Side-chain substitutions in a nanobody directed at a Selenomonas protein

A largely helical surface that mixes charged and nonpolar groups poses a double problem: a binder must cover the nonpolar parts without burying charges that lack a partner. The site studied here, on an endonuclease domain-containing protein from uncultured Selenomonas sp., presented such a mixture, with acidic side chains lying among aromatic, small and basic ones. All structures and outcomes were computed, with the effect of each substitution inferred from prediction and never measured.

Target sequence, possibly a single domain: MRHFRATPYAKARSKELRRDMTASERHLWYDYLSKHTPRFHRQRPIGPYVADFFCPDATLIIELDGDVHGGEAQIQHDDQRTHYLENYGFRIIRFRSKDIFKNFEGICAEIENAIGDPTIKGKRY

Starting nanobody (VHH): QVQLVESGGGLVQAGGSLRLSCAASGRSLRNLTFGWFRQAPGKEREFVAAISWSDGSTYYADSVKGRFTISRDNAKNTVYLQMNSLKPEDTAVYYCAARYYFGDYDDPSKYLYWGQGTQVTVSS

The two are predicted to dock like this:
């Protein structure tokens, strides 16, 4: 599928992000997703965007949202990103970064549910 | 999501053997670590053994090492605890539990799914 080709910027950004993962991203990756079946990829470039985590078999993207305050520009960027990815068949599920530490096993259970139920998407907070 | 059902408990004389079974049902069982815990009256829940479904790695409490063996049967989605050389101190309710996190396998607070428990009584 040629319309999913990563841009040169996204490829470079993906390599940088894999080197500098946040504590929440490291926890989710190393303690759960890295040995998961079906397989996940981290910091995967998809078109102009970099997905935090991506499961090809479920066409599922997992995003960890920080505590950044949402402004009008941020809301429009998040909507544009979501629209682009969903238009090409990807699903996006979002968790707060702090919940990765506060409710890790619950987050893992929600991810398992999302893999098995394609109607599950969006913010899980 | 994930349901766990223990069986195989009972009354046995000291020195005897029992095999506990934990039948698991649900999705993505291969991403789980399964643990056996036990709880005697008036005591806290105690780690016994754990097995990672994916690679079969096993872990044991010192008190049962060499006497108990944890195993799994992928075809039956079942985890087993073979208990040999049983002692009265092994008397407890035994619980099967499951979790996704790879570390802290001996911490019951980290386990998300629990069975109902099965009683093991070892008479002297």
């Amino acid at each position: 599928m040629r319309h999913f080709r990563a841009t040169p910027y996204a490829k470079a950004r993906s390599k940088e992000l894999r080197r500098d993962m946040t504590a929440s991203e490291r926890h989710l990756w190393y303690d759960y997703l890295s040995k998961h079946t079906p397989r996940f990829h981290r910091q995967r470039p998809i078109g102009p965007y970099v997905a935090d985590f991506f499961c090809p078999d479920a066409t599922l993207i997992i995003e960890l949202d920080g505590d950044v305050h949402g402004g009008e520009a941020q809301i429009q960027h998040d909507d544009q990103r979501t629209h682009y990815l969903e238009n090409y068949g990807f699903r996006i599920i979002r968790f707060r970064s702090k919940d990765i530490f506060k409710n890790f096993e619950g987050i893992c259970a929600e991810i398992e549910n999302a893999i098995g139920d394609p109607t599950i998407k969006g913010k899980r907070y | 999501q994930v349901q766990l059902v223990e069986s195989g408990g009972g009354l046995v004389q000291a020195g005897g053997s029992l095999r506990l079974s934990c039948a698991a049902s649900g999705r993505s069982l291969r991403n789980l670590t399964f643990g056996w815990f036990r709880q005697a009256p008036g005591k806290e829940r105690e780690f016994v053994a754990a097995i990672s479904w994916s690679d079969g790695s096993t872990y044991y409490a010192d008190s049962v090492k060499g006497r108990f063996t944890i195993s799994r049967d992928n075809a039956k989605n079942t985890v087993y605890l073979q208990m040999n050389s049983l002692k009265p101190e092994d008397t407890a309710v035994y619980y099967c539990a499951a979790r996704y996190y790879f570390g802290d396998y001996d911490d019951p607070s980290k386990y998300l799914y629990w069975g109902q428990g099965t009683q093991v009584t070892v008479s002297s």

Residues were numbered sequentially along each chain, without an antibody numbering scheme, and belong to the binder unless assigned to the target. Each design was made from, and compared with, the best sequence so far, termed the template.

1. When Ser28 to Thr and Asp104 to Asn were made together, the binder was predicted to bind worse. Ser28, in CDR1, had hydrogen-bonded to target Glu112, whereas Asp104, in CDR3, had no steady target contact. No reliable complex was obtained, so neither the loss of charge nor the added methyl group could be singled out.

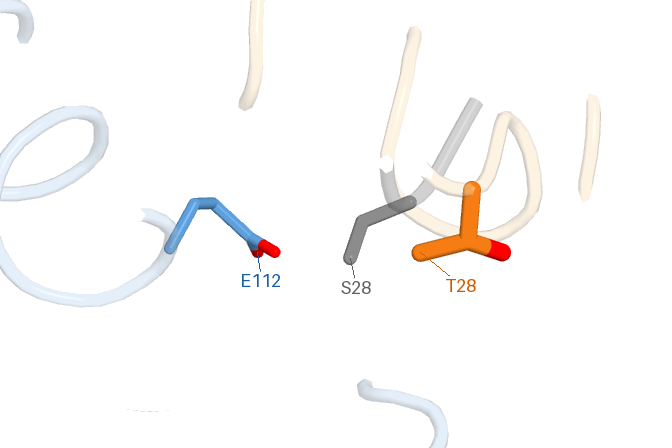
Ser28 to Thr beside target Glu112, with the old side chain gray, the new one orange and target residues blue. Dashes in these pictures mark polar contacts in a single prediction; the discussion ignores those that don't recur across predictions.

2. Phe102 to Met left predicted potency about the same. Like the ring it replaced, this CDR3 methionine lay against target Asp31, Tyr32 and Lys35, and its backbone gained a hydrogen bond to that of target Asp31. Elsewhere, Arg27 gained a bond to target Asn113 while Ser28 lost its bond to target Glu112. Aromaticity appeared dispensable at 102, but the template was retained.

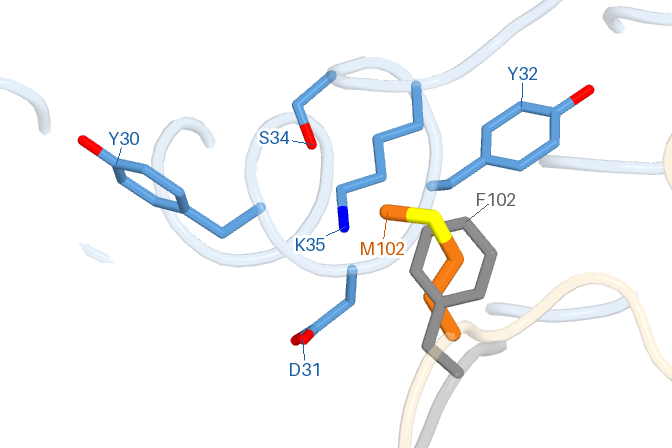
Phe102 to Met with target Tyr30, Asp31, Tyr32, Ser34 and Lys35.

3. With Arg99 to Asn, predicted binding fell sharply. The CDR3 arginine had formed a salt bridge with target Glu105, and without it the complex could not be modelled with confidence. Asparagine, short and neutral, presumably offered neither the reach nor the charge to engage that carboxylate.

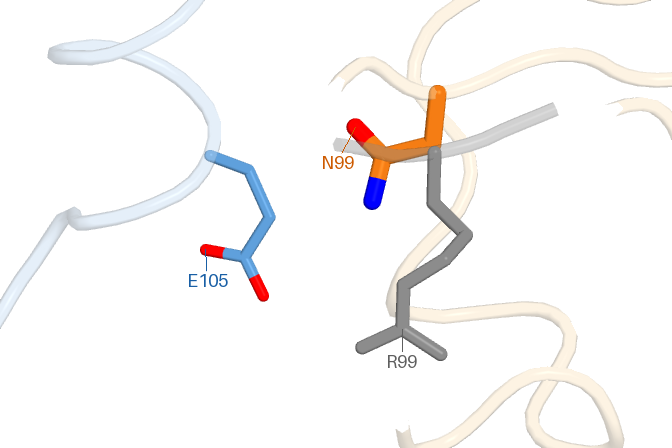
Arg99 to Asn with target Glu105.

4. When Ser28 to Thr was combined with Ser54 to Tyr, the binder was predicted to bind better. Thr28 preserved the hydrogen bond to target Glu112. In CDR2, where Ser54 had made no steady contact, Tyr54 rested on target Lys35, and neighbouring Trp53 reached target Tyr32 and Lys35, although Asn31 lost its bond to target Glu112. Aromatic rings suit the hydrocarbon stem of lysine, a plausible but unisolated source of the gain. This design became the template.

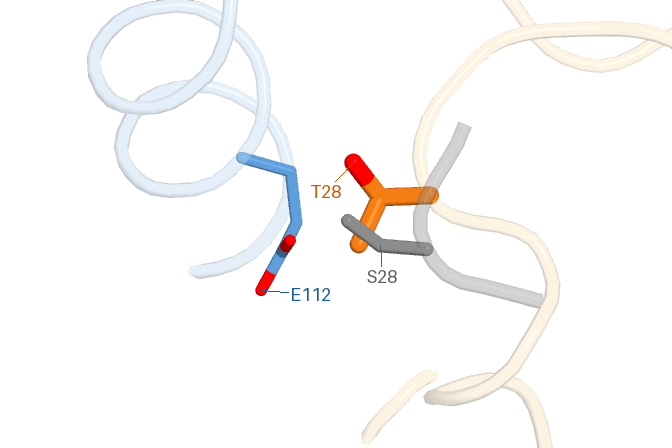
Ser28 to Thr with target Glu112.

5. Asn31 to Asp with Leu112 to Asn rendered the binder far less potent in prediction, and no dependable pose emerged. Asn31, in CDR1, had hydrogen-bonded to target His36 and the backbone of target Thr37, while Leu112, in CDR3, had lain against target Glu105. Aspartate lacks the amide's donor group and may have been repelled by target Glu112, but the shortened, polar side chain at 112 could also have been responsible.

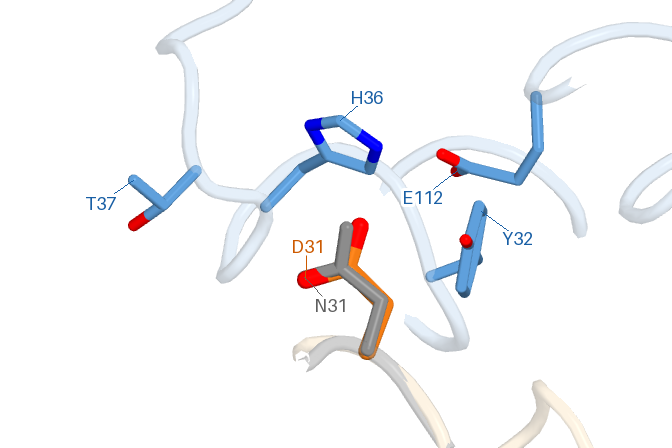
Asn31 to Asp, laid onto the earlier design's pose, with target Tyr32, His36, Thr37 and Glu112.

6. For Arg30 to Lys with Tyr100 to Asn, predicted binding dropped steeply, leaving the pose uncertain. Arg30, in CDR1, had only grazed target Thr37. Tyr100, in CDR3, had covered target Tyr32, Cys108, Ala109 and Glu112, with its backbone bonded to target Glu105. Removing this broad ring seemed the likelier cause, although the two substitutions were not separated.

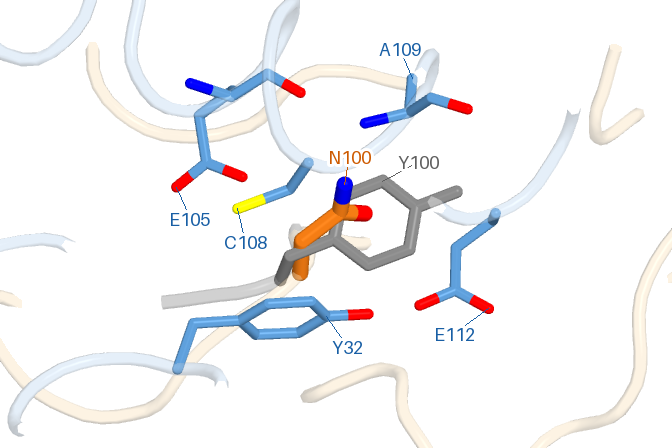
Tyr100 to Asn, laid onto the earlier design's pose, with target Tyr32, Glu105, Cys108, Ala109 and Glu112.

7. If Lys110 to Gly was made, the binder was expected to bind far worse. This CDR3 lysine had only brushed target Glu105, too little contact to explain why no credible pose remained. Its positive charge may have complemented the acidic surface, or glycine may have loosened the loop.

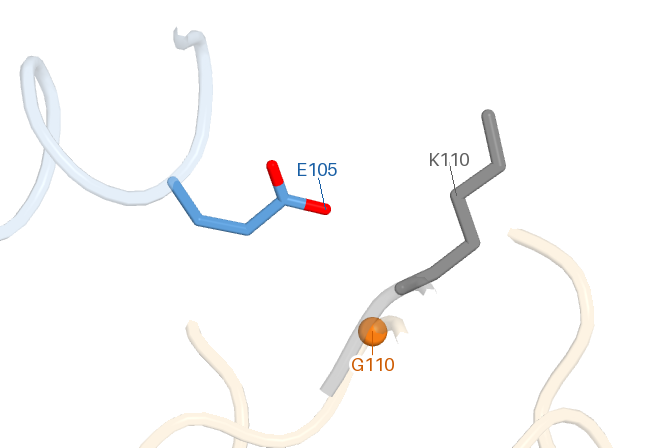
Lys110 to Gly with target Glu105.

8. Tyr54 to Ser with Tyr100 to Gly greatly reduced predicted potency. One substitution removed the ring resting on target Lys35, and the other removed the ring spanning target Tyr32, Cys108, Ala109 and Glu112. The binder could not be placed reliably. Since the starting nanobody had adopted a pose with Ser54, suspicion fell mainly on Gly100.

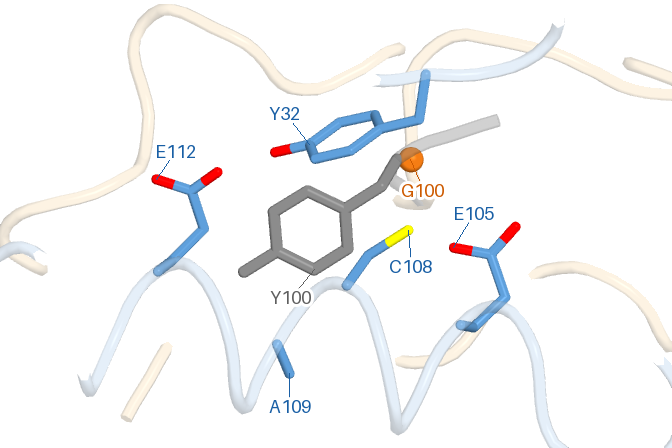
Tyr100 to Gly, laid onto the earlier design's pose, with target Tyr32, Glu105, Cys108, Ala109 and Glu112.

9. With Thr28 to Gly and Phe102 to Gln, predicted binding rose. Gly28 gave up the hydrogen bond to target Glu112, and Gln102 only skimmed target Asp31 and Tyr32, where the phenylalanine had pressed against the aspartate. However, Asn31 recovered its bond to target Glu112, and Tyr101 regained contact with target His27. The loops may have settled more favorably, though neither substitution could be credited alone. Both entered the template.

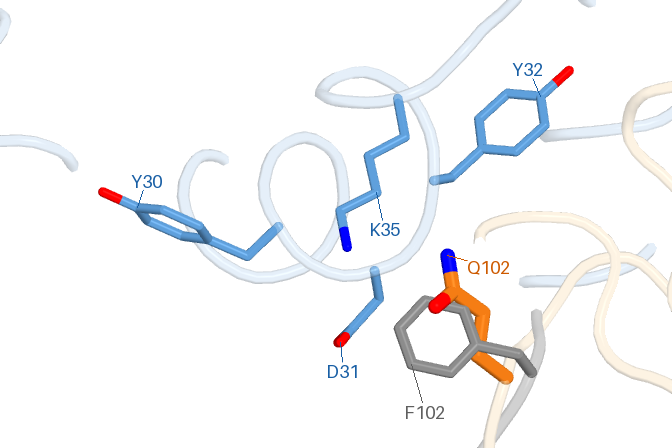
Phe102 to Gln with target Tyr30, Asp31, Tyr32 and Lys35.

10. When Tyr100 to Arg was made, the binder was predicted to bind worse. Arginine kept the backbone bond to target Glu105, lay against target Tyr32, Cys108 and Glu112, and added a hydrogen bond to that tyrosine. It missed target Ala109, however, and Asn31 lost its bonds to target Thr37 and Glu112. A long, flat-tipped side chain apparently replaced the ring only in part.

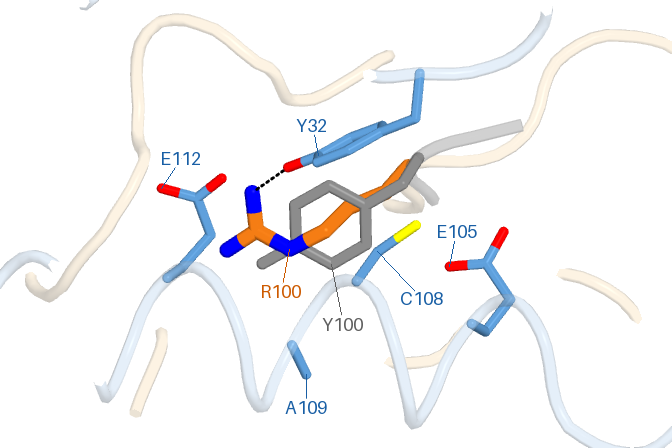
Tyr100 to Arg with target Tyr32, Glu105, Cys108, Ala109 and Glu112.

11. Arg27 to His with Arg99 to Tyr made the binder much less potent in prediction. The new CDR1 histidine still touched target Gly116 but lacked the arginine's hydrogen bond to its backbone. Tyr99 scarcely reached target Glu105, and the salt bridge was gone. The result agreed with design 3 in suggesting a need for positive charge at 99, although position 27 may have contributed.

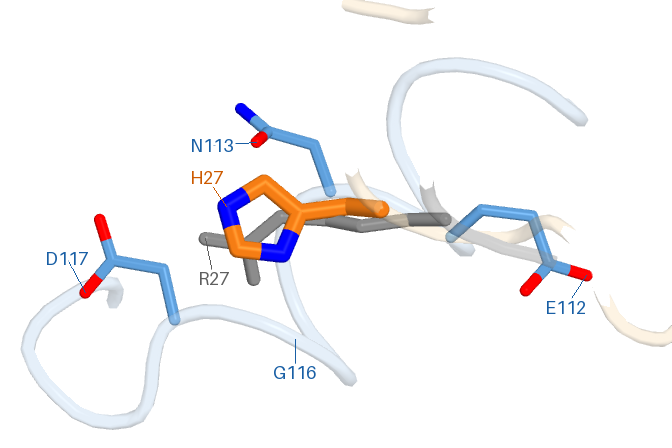
Arg27 to His with target Glu112, Asn113, Gly116 and Asp117.

12. For Ser52 to Arg, predicted binding went up. Neither side chain at this CDR2 position touched the target steadily. Gln102 gained a backbone hydrogen bond to target Asp31, while Trp53 withdrew from target Tyr32 and Lys35. The effect was presumably indirect, perhaps through loop shape or added positive charge near an acidic site. Arg52 was carried into the template.

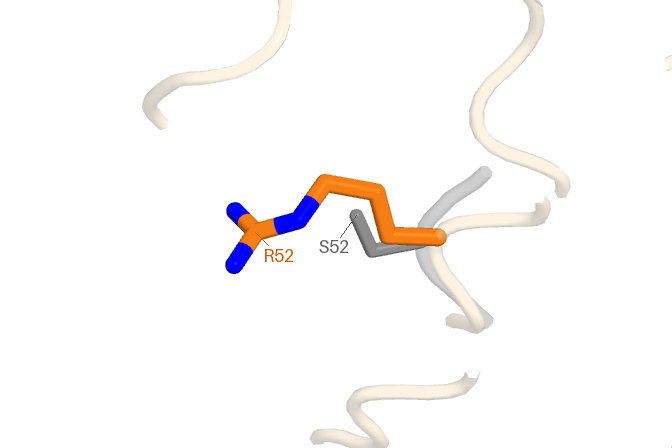
Ser52 to Arg, with no target residue close enough to be drawn.

13. If Tyr100 to Ile was made, the binder was expected to bind far worse, and no trustworthy complex formed. Isoleucine is hydrophobic but short and branched, and probably could not stretch across target Tyr32, Cys108, Ala109 and Glu112 as tyrosine had. Nonpolar character alone thus seemed insufficient.

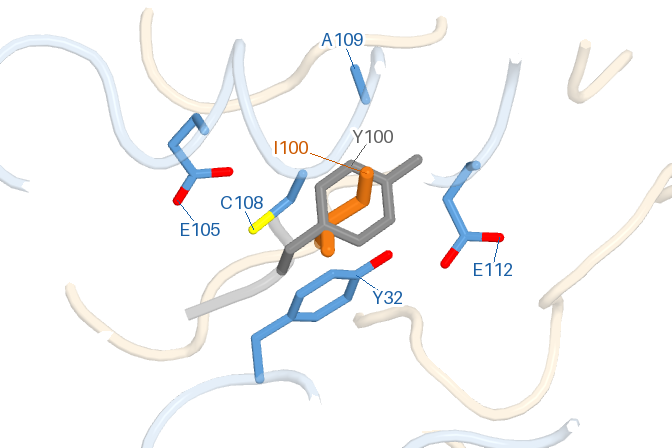
Tyr100 to Ile with target Tyr32, Glu105, Cys108, Ala109 and Glu112.

14. Arg30 to Thr with Leu112 to Asn lowered predicted potency severely. Thr30 retained only a marginal contact with target Thr37. Asn112 still lay against target Glu105, but Arg99 lost its close packing on that residue. These modest shifts did not fully explain the loss. Both designs containing Asn112 fared badly, yet each carried a second substitution.

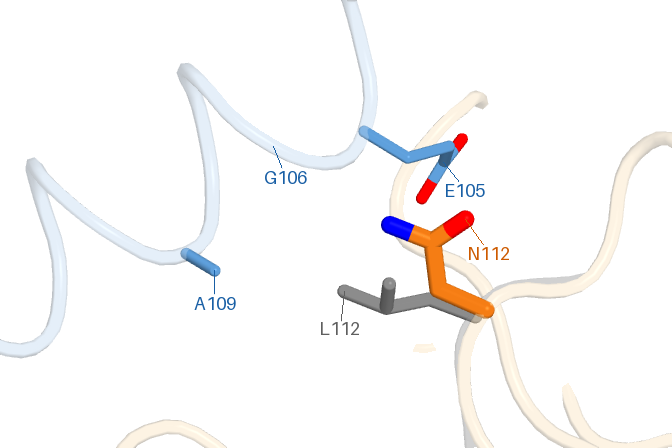
Leu112 to Asn with target Glu105, Gly106 and Ala109.

15. With Gly28 to Asn, predicted binding fell markedly. The asparagine formed a hydrogen bond to target Glu112, which glycine had hardly touched, so the contacts did not account for the result. Serine and threonine had been accommodated in earlier templates, suggesting that the larger amide, or the loss of glycine's flexibility in this template, strained CDR1.

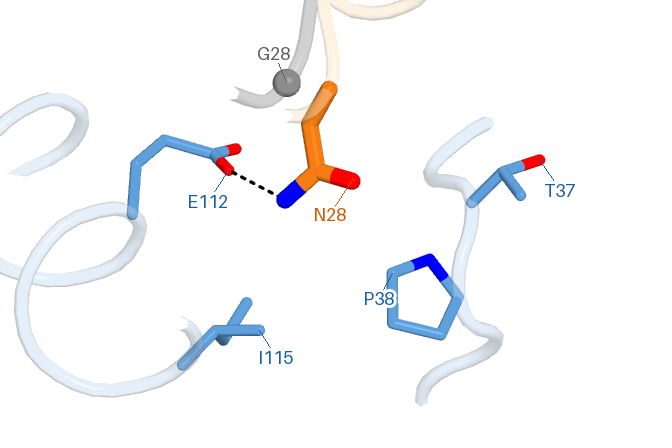
Gly28 to Asn with target Thr37, Pro38, Glu112 and Ile115.

16. When Tyr101 to Phe was made, the binder was predicted to bind about equally well. Either CDR3 ring lay against target His27, Asp31 and Phe104, and the backbone bond to target Glu105 persisted. The hydroxyl therefore seemed to contribute little, and the template kept its tyrosine.

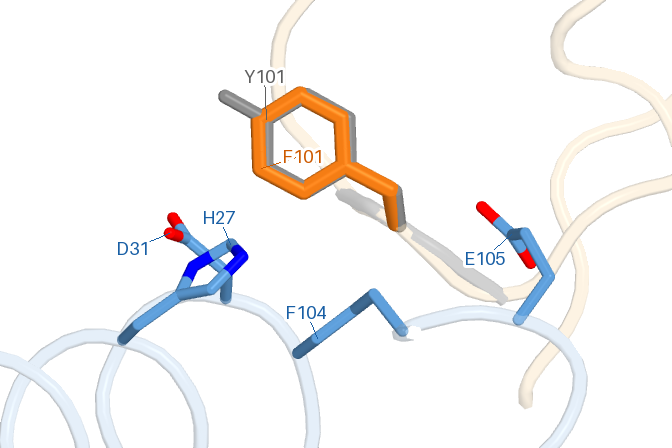
Tyr101 to Phe with target His27, Asp31, Phe104 and Glu105.

The best sequence overall was design 12, which differed from the start by Gly28, Arg52, Tyr54 and Gln102. It was predicted to bind far better than the starting nanobody, and its interface was modelled with confidence.

Final nanobody: QVQLVESGGGLVQAGGSLRLSCAASGRGLRNLTFGWFRQAPGKEREFVAAIRWYDGSTYYADSVKGRFTISRDNAKNTVYLQMNSLKPEDTAVYYCAARYYQGDYDDPSKYLYWGQGTQVTVSS

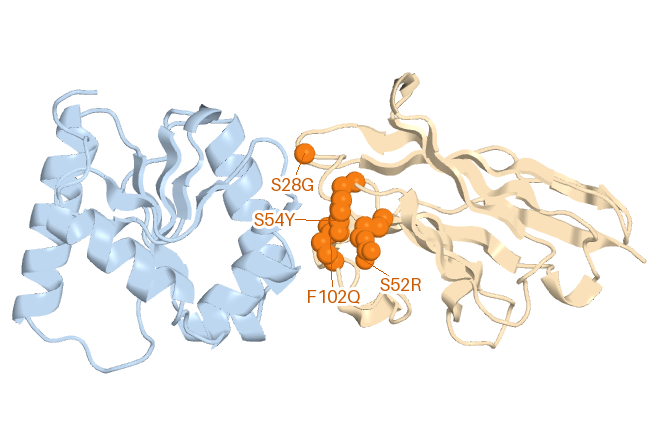
The final complex, with the target pale blue, the binder pale orange and side chains differing from the start as orange spheres.

The predictions favored an interface carried by three consecutive CDR3 residues: arginine at 99 to pair with target Glu105, tyrosine at 100 to span target Tyr32, Cys108, Ala109 and Glu112, and either tyrosine or phenylalanine at 101 against target His27, Asp31 and Phe104. Around this core they supported the amide of Asn31, bonded to target His36, Thr37 and Glu112, and Tyr54 on target Lys35, although neither was tested alone. Arg52 helped without steady contact, and position 102 accepted nonaromatic side chains, with glutamine favored in combination with Gly28.

The predictions argued against neutral replacements for Arg99, against shortened side chains or arginine at 100, and against glycine at 110 or asparagine at 28, despite the hydrogen bond that the latter offered. On the weaker evidence of paired substitutions, they also favored avoiding aspartate at 31 and leaving Arg27, Arg30, Asp104 and Leu112 in place.